Fitting a helical minibinder to a Pseudomonas DUF6957 protein

This site poses a problem of mixed chemistry. Oily leucine and phenylalanine side chains lie near histidines, charged groups and loops with exposed backbone. A binder has to cover the nonpolar surface without leaving polar atoms buried and unpaired. The target is a DUF6957 domain-containing protein from Pseudomonas, possibly a single domain of it, and the binder has 65 residues. Every structure and binding effect here comes from a computational prediction, and none has been measured.

Target sequence: MTMELLPFFEMISLEGQSMAGASSRAASAIEQKLRASGKPWCAVSGWVLIDMVSPDGAVPLPEPMLPMIMYAHHVQIDNSHRLRGGDSVMSGFATSYNQDGVFETAGTIYILMGRGFRKEADASVVRAAQLRLSDTTLTS

Starting binder: SLEELKKELEILEKLALLLIEMAREYFYYNPEGPDEEVIELYNELARIIKEEIKEVKKEIEEEEQ

The predicted pose of the binder on its target:
């Protein structure tokens, strides 16, 4: 048995605190600004923000990283040149997140389209999932 | 029996994977936002599958002592 499916399935499910993301109009405006910046970005849908928790307390991360990642069921637009259309994606740790639907990591900016969710997951589950998905180069 | 319980768990886990794939397909066709009725159905199916997996795992543990 190579992977514990239930913890991963619970982590990425479309449930938890309902969150507003970018409308189609707002997402288009964000895209225009990001094309000028040169930083890799993609627009995603069916997204879940995941706050990492541990029974032993806080998860140590170097500043400015937050103990938060994002999983999206579908990549709508890929301007990172690392994805194929239709892929799912798991992000690296957030360096910032705003309520206008912009989730930023060290390597990539994610435009969170439409409605999504925010929930907690155990740090061990998140780390295991990151290791599996790092082969796709979609995080960081 | 224990064998039947383990087979049931395998099927439930495959259903969970299928539900994940279906969500990806849904958002491919619906990028602007969720259809509330579809999201509610997805969440209900997910809840049912998770509850059944938990129950079957509990029964397996009881059988294995």
């Amino acid at each position: 048995m190579t992977m514990e499916l239930l913890p991963f399935f619970e982590m990425i499910s479309l449930e938890g605190q309902s969150m507003a993301g970018a409308s189609s109009r707002a997402a288009s405006a964000i895209e225009q600004k990001l094309r000028a910046s040169g930083k890799p970005w993609c627009a995603v849908s069916g997204w879940v923000l995941i706050d990492m928790v541990s029974p032993d307390g806080a998860v140590p991360l170097p500043e400015p990283m937050l103990p938060m990642i994002m999983y999206a069921h579908h990549v709508q637009i890929d301007n990172s040149h690392r994805l194929r259309g239709g892929d799912s994606v798991m992000s690296g740790f957030a360096t910032s997140y705003n309520q206008d639907g912009v989730f930023e990591t060290a390597g990539t900016i994610y435009i969170l389209m439409g409605r999504g969710f925010r929930k907690e997951a155990d740090a061990s589950v998140v780390r295991a999932a990151q290791l599996r998905l790092s082969d796709t180069t979609l995080t960081s | 029996s224990l064998e039947e319980l383990k087979k049931e768990l395998e099927i439930l886990e495959k259903l969970a994977l299928l539900l994940i794939e279906m969500a990806r397909e849904y958002f491919y066709y619906n990028p602007e936002g969720p259809d509330e009725e579809v999201i509610e159905l997805y969440n209900e199916l997910a809840r049912i599958i998770k509850e059944e997996i938990k129950e079957v795992k509990k029964e397996i543990e009881e059988e294995e002592q």

The binder's first helix lies against target Leu5, Phe9, Ile12, His73 and His74. Its connecting loop reaches target Ser24 and Gln76, and its second helix meets target Leu6, Phe9, Leu14 and several charged residues. Each variant is built on the running best and compared with it. Target residues are labelled as such; all others are the binder's.

1. What does Phe27→Tyr + Tyr42→Phe do? Result: the variant is predicted to bind worse, and is dropped. Phe27, in the first helix, rests on target Leu14, Ser45, Gly46, His73 and His74, while Tyr42, in the second, also touches target Leu14. One ring gains a hydroxyl and the other loses one, but no reliable pose emerges to show which matters.

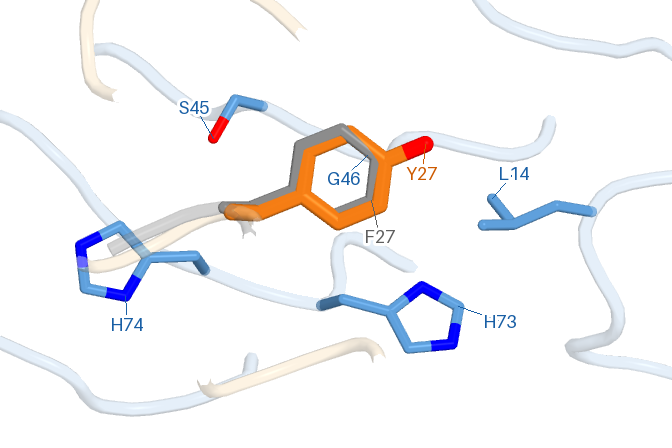
Phe27→Tyr, overlaid on the earlier pose near target Leu14, His73 and His74, with the old side chain gray, the new one orange and target residues blue. In every panel, a dashed line is a polar contact in that particular model; the text counts only contacts that most of the models share.

2. How does Phe27→Tyr + Glu32→Pro compare? Result: it scores level with the running best, which stays. Tyr27 keeps most of the old ring's neighbours but loses target His73 and a backbone hydrogen bond to target Gln76. In the loop, Glu32 lies against target Ser24, whereas proline only grazes target Ser45, Gln76 and Met113. The edits may each be neutral, or may cancel.

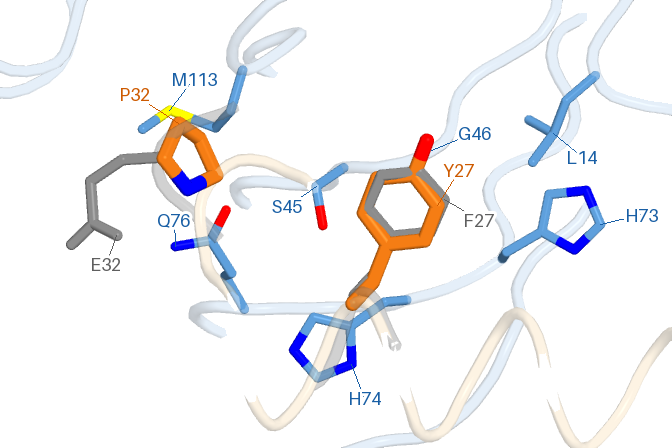
Phe27→Tyr + Glu32→Pro with target Leu14, His74, Gln76 and Met113.

3. What comes of Phe27→Tyr + Ala46→Gln + Lys57→Ile? Result: this is predicted to stabilize the complex, and all three edits enter the running best. Ala46, in the second helix, merely touches target Phe9; glutamine also reaches target Ser13 and hydrogen-bonds to the backbone of target Phe9. Tyr27 sits on target Leu14, Ser45 and Gly46. Ile57 gives up a salt bridge to target Glu4, and Lys50 loses one to target Glu15. The new hydrogen bond is a plausible source of the gain, though no edit is isolated.

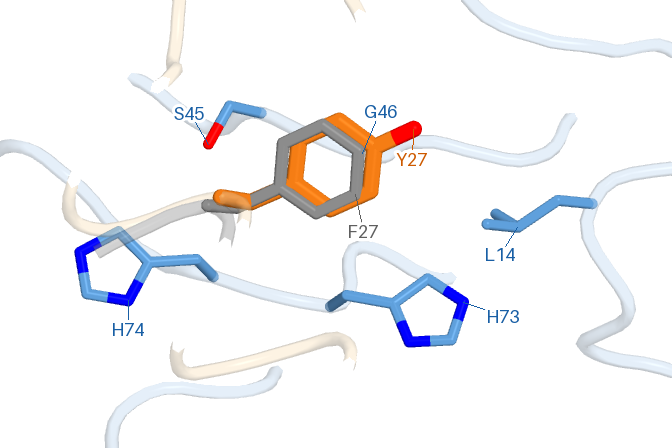
Phe27→Tyr with target Leu14, Ser45, Gly46, His73 and His74.

4. What is the effect of Leu9→Phe + Arg24→Phe + Arg47→Met? Result: the predicted effect is strongly negative. Leu9 has no lasting target contact and Arg47 only brushes target Glu15, but Arg24, in the first helix, lies against target His73, His74 and Asp87. A rigid, uncharged ring may suit that polar patch poorly, although the variant has no dependable pose to confirm it.

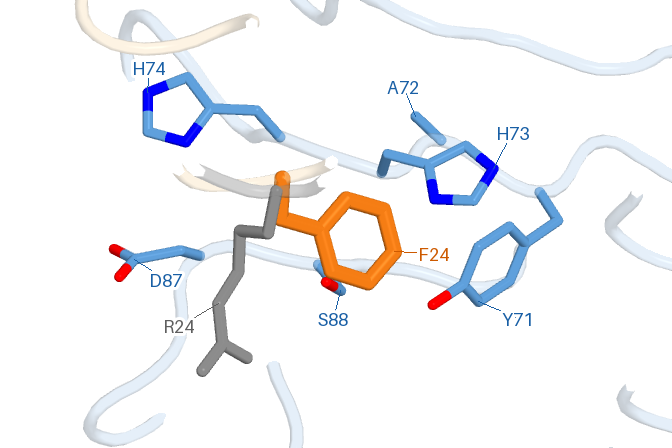
Arg24→Phe, overlaid on the earlier pose near target His73, His74 and Asp87.

5. How does the binder fare with Leu9→Thr + Tyr27→His? Result: it scores far below the running best. Its placement becomes uncertain. Histidine is smaller and more polar than tyrosine and may cover target Leu14 less well. Threonine, though away from the interface, could weaken the first helix.

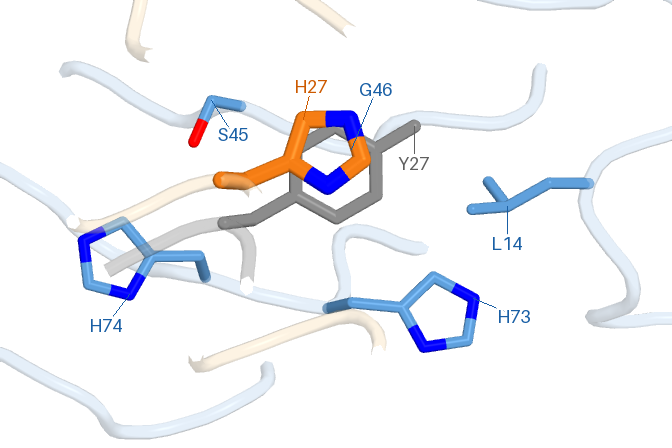
Tyr27→His with target Leu14, Ser45 and Gly46.

6. What follows from Leu19→Arg + Glu32→His? Result: binding is predicted to be much worse. Leu19, in the first helix, touches target Phe9, and Glu32 now hydrogen-bonds to target Ser24 and, backbone to backbone, to target Arg115. The model cannot place the variant securely. A charge beside the target's phenyl ring is one likely cost, and a disturbed loop is another.

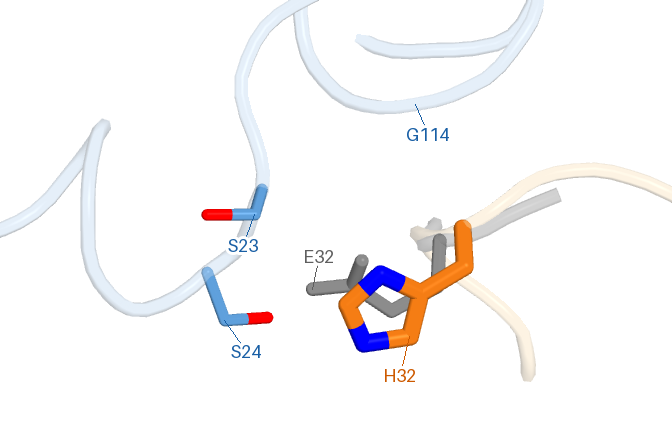
Glu32→His with target Ser23, Ser24 and Gly114.

7. What happens with Ala16→Tyr + Ile49→Tyr? Result: the pair is predicted to destabilize the complex greatly. Ala16 and Ile49 flank target Phe9 from different helices. Two large rings probably overfill that space, though no clear binding mode remains to inspect.

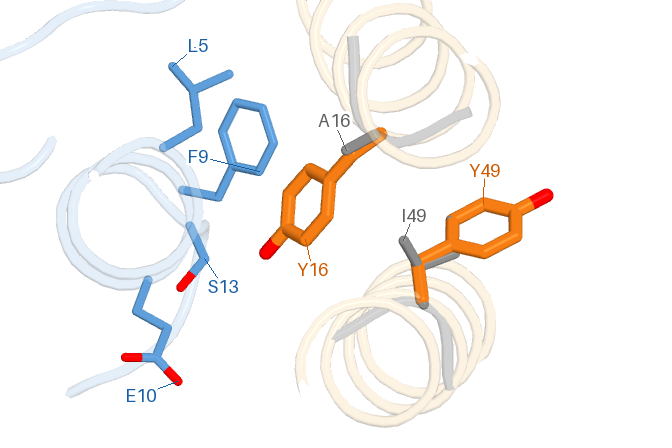
Ala16→Tyr + Ile49→Tyr with target Leu5, Phe9, Glu10 and Ser13.

8. Where does Glu13→Val + Gln46→Asn + Ile49→Val rank? Result: far below the running best. Glu13, in the first helix, hydrogen-bonds to target Thr2 and touches target Leu5, while Gln46 and Ile49 both meet target Phe9. All three replacements are shorter and may fall short of these partners; the pose is too uncertain to tell.

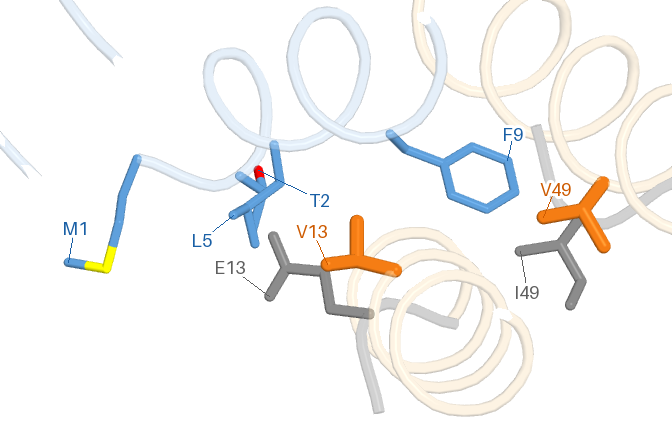
Glu13→Val + Ile49→Val with target Thr2, Leu5 and Phe9.

9. What does Ala23→Ser + Tyr28→Phe + Pro31→Ala change? Result: the predicted effect is negative. Ser23 adds a hydrogen bond to target His73, which alanine only touches. However, Phe28 loses tyrosine's contact with target His74 and its backbone bond to target Gln76, and Ala31 only skims target Gln76, where proline rests. Arg24 also leaves target His73, His74 and Asp87. These losses appear to outweigh the new bond.

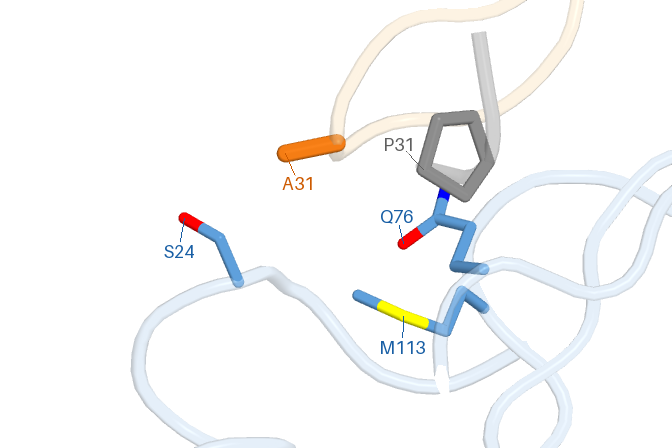
Pro31→Ala, with the old binder overlaid on the new pose near target Ser24, Gln76 and Met113.

10. How does Tyr27→Phe + Pro31→His + Glu36→Asp perform? Result: it is predicted to bind worse. Phe27 regains target His73, His74 and Gln76 but leaves target Ser45. His31 still touches target Gln76, and Asp36, in the second helix, keeps the salt bridge to target Arg115. Ala23 and Arg24 both lose target His73, so a shift of the first helix may be responsible.

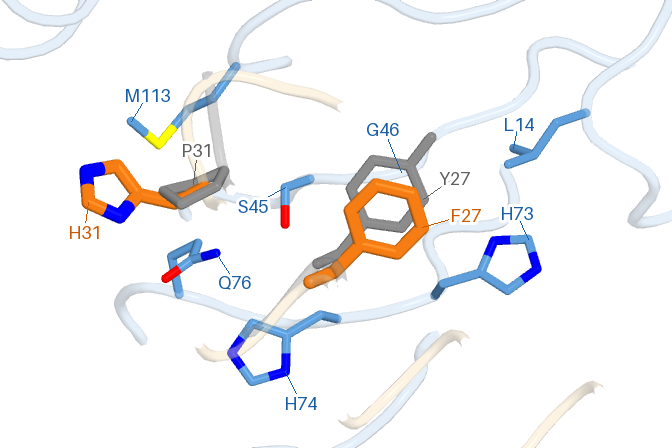
Tyr27→Phe + Pro31→His with target Leu14, His73, His74 and Gln76.

11. What about Tyr42→Phe + Gln46→Asn? Result: the variant scores below the running best. Phe42 extends its contacts from target Leu14 to target Ile12, Ser13 and His73. Asn46, one carbon shorter than glutamine, still touches target Phe9 but no longer bonds to its backbone, and Glu32 loses its bonds to target Ser24. Broader packing apparently does not repay the lost hydrogen bonds.

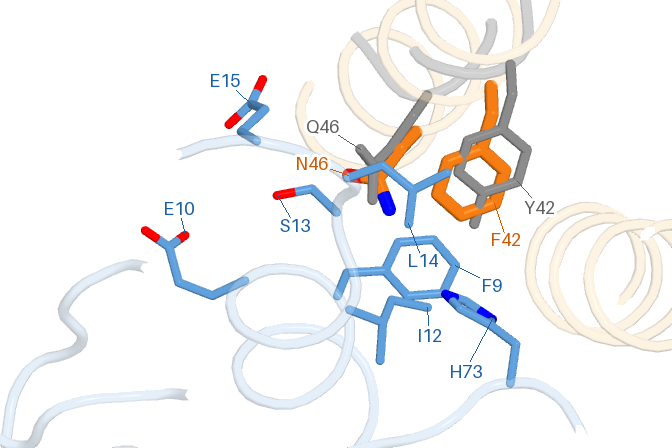
Gln46→Asn + Tyr42→Phe with target Phe9, Ile12, Ser13 and Leu14.

12. What does the model make of Leu19→Ala + Glu36→Gln? Result: it predicts a large destabilization of the complex. Alanine offers target Phe9 less nonpolar surface than leucine, and glutamine lacks the charge for a salt bridge with target Arg115. With no trustworthy pose, either loss could be the cause.

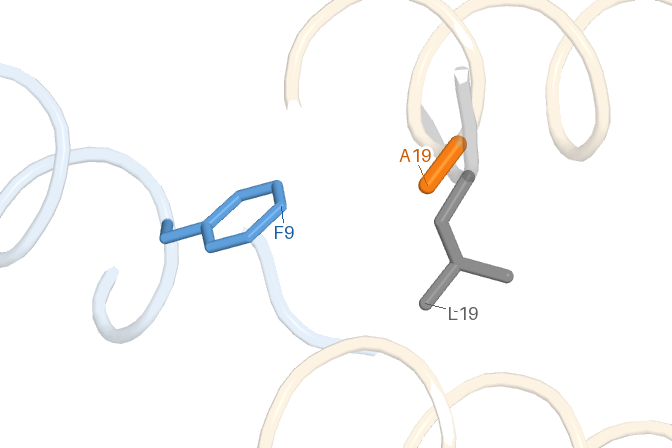
Leu19→Ala with target Phe9.

13. What does Ile20→Val + Tyr28→Phe bring? Result: the variant is predicted to bind far worse. In the first helix, Val20 still touches target Phe9 and Ile12, and Phe28 still touches target His74. The backbone bond from position 28 to target Gln76 disappears, as in variant 9, and the loop loosens at target Gln76 and Ser24. These modest changes do not fully explain so large a drop.

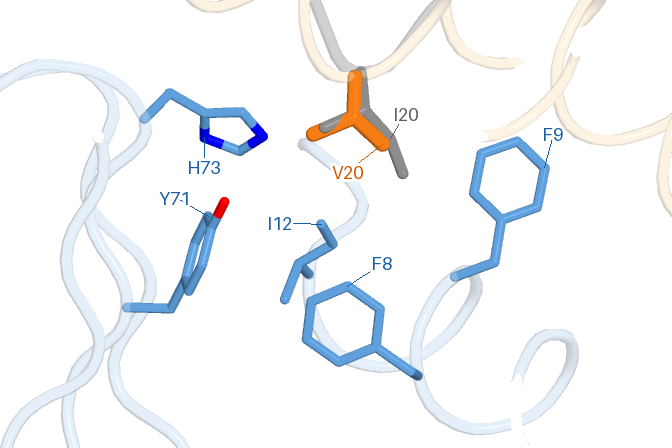
Ile20→Val with target Phe8, Phe9, Ile12 and Tyr71.

14. How does Pro31→Glu + Tyr42→Ile + Gln46→Asp turn out? Result: the predicted effect is heavily negative. The original residues meet target Gln76, Leu14 and Phe9, respectively, and the variant finds no convincing pose. Aspartate lacks glutamine's hydrogen-bond donor and would bring negative charge near target Glu10 and Glu15, which is one possible explanation.

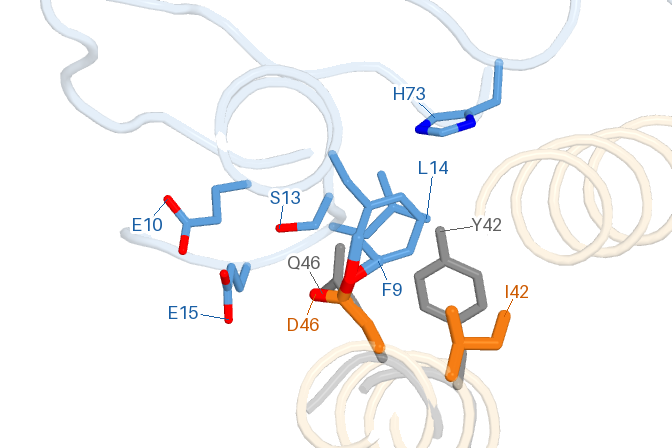
Gln46→Asp + Tyr42→Ile with target Phe9, Glu10, Leu14 and Glu15.

15. What is the outcome of Pro31→Leu + Ile49→Arg? Result: it scores far below the running best. Leucine removes proline's restraint on the loop beside target Gln76, and arginine puts a charge where isoleucine meets target Phe9. Either could hurt, but the modelled placement is too doubtful to separate them.

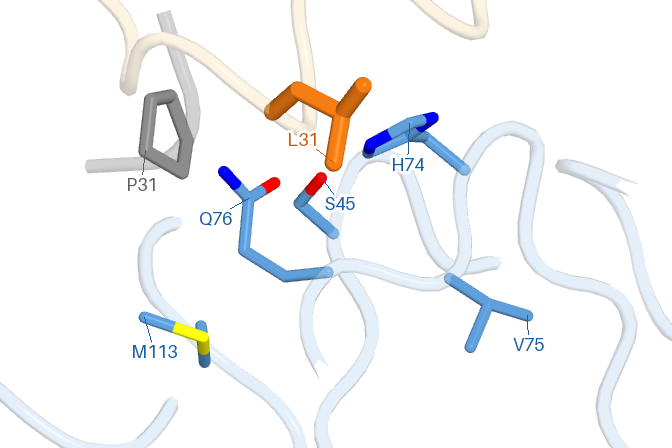
Pro31→Leu, overlaid on the earlier pose near target His74, Gln76 and Met113.

16. What happens with Tyr42→Val + Asn43→Ala? Result: these edits are predicted to destabilize the complex. Valine scarcely reaches target Leu14, which tyrosine lies against. Ala43 touches the same target residue but cannot make asparagine's hydrogen bond to its backbone. This suggests that the second helix benefits from both bulk and a polar group here.

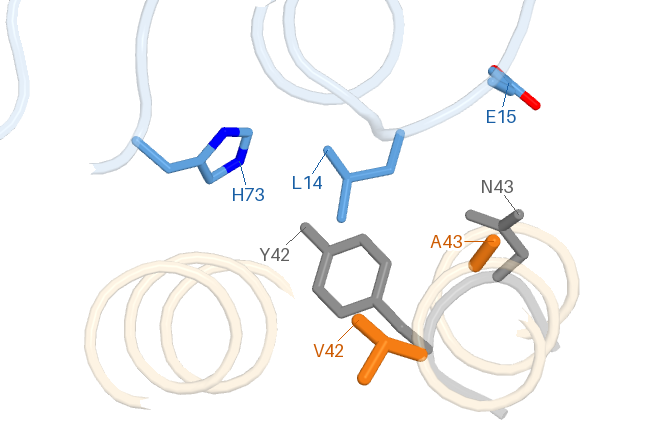
Asn43→Ala + Tyr42→Val with target Leu14, Glu15 and His73.

17. What does Glu32→Pro + Asn43→Gln do? Result: the variant is predicted to bind far better, and becomes the running best. Pro32 trades the hydrogen bonds to target Ser24 and Arg115 for packing against target Met113 and Gly114. Gln43 keeps the bond to the backbone of target Leu14, Gln46 now bonds there too, and Lys50 recovers its salt bridge to target Glu15. A stiffer loop and a longer amide may seat the second helix better. Pro32 brings no net gain in variant 2, so any benefit from it may depend on the other edits.

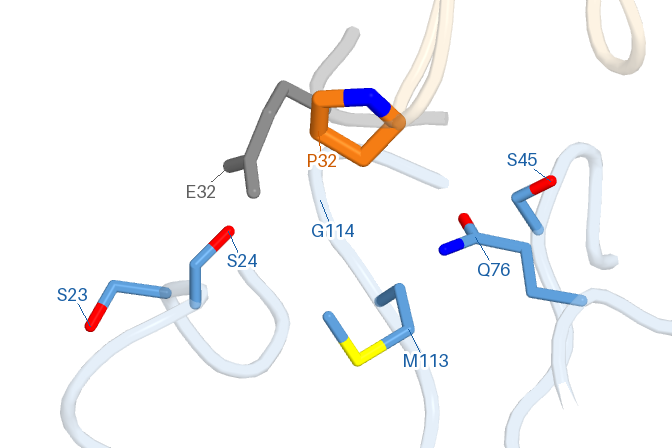
Glu32→Pro with target Ser24, Met113 and Gly114.

18. How does Ile20→Pro + Arg24→Lys + Lys50→Leu compare? Result: the predicted effect is sharply negative. No well-defined pose is found. Proline probably distorts the first helix where Ile20 meets target Phe9 and Ile12. Lys24 keeps the charge but changes the shape beside target His73, and Leu50 cannot pair with target Glu15.

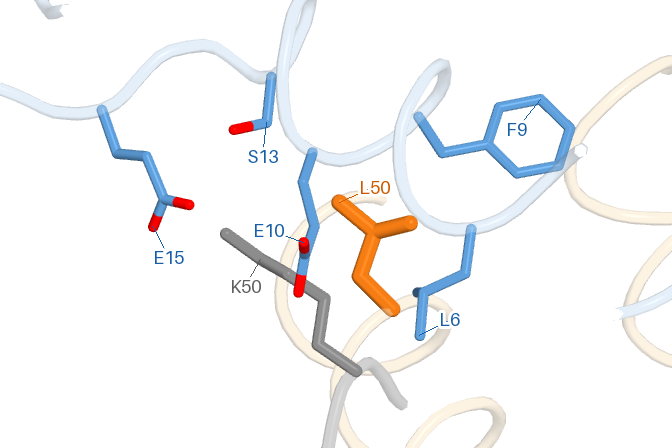
Lys50→Leu with target Phe9, Glu10 and Glu15.

The best design overall is variant 17, which carries Phe27→Tyr + Glu32→Pro + Asn43→Gln + Ala46→Gln + Lys57→Ile. It scores far above the starting binder, and its interface is modelled with confidence.

Final binder: SLEELKKELEILEKLALLLIEMAREYYYYNPPGPDEEVIELYQELQRIIKEEIKEVIKEIEEEEQ

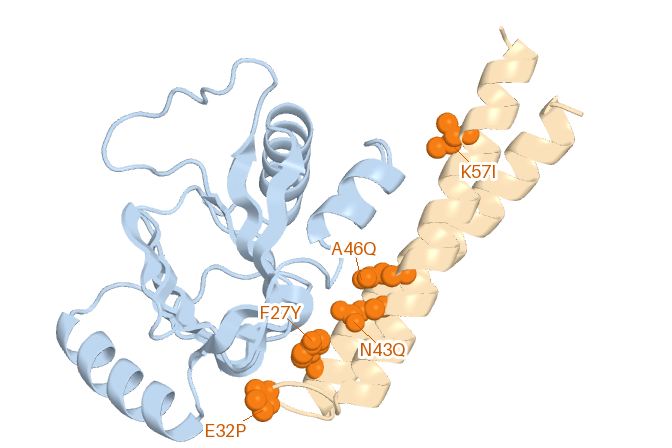
The whole final complex, with the target pale blue, the binder pale orange and side chains that differ from the start as orange spheres.

What does this target want from a binder? Since every variant combines edits, preferences at single positions are inferences. The predictions favor a close nonpolar fit around target Phe9, with small Ala16 and aliphatic Leu19, Ile20 and Ile49. Near target Leu14 they favor aromatic rings at 27 and 42, and glutamines at 43 and 46 that can reach its backbone. Ala23, Arg24 and Tyr28 line target His73 and His74, and the best-scoring loop has prolines at 31 and 32. Complementary charges complete the interface: Glu36 with target Arg115, Lys50 with target Glu15, and Lys54 with target Glu10.

The predictions argue against crowding, trimming or charging the nonpolar side chains around target Phe9, and against shortening Gln46, shrinking Tyr42 or putting proline within the first helix. They also disfavor the variants that replace Tyr28 or Pro31, or that remove the charge at 36 or 50.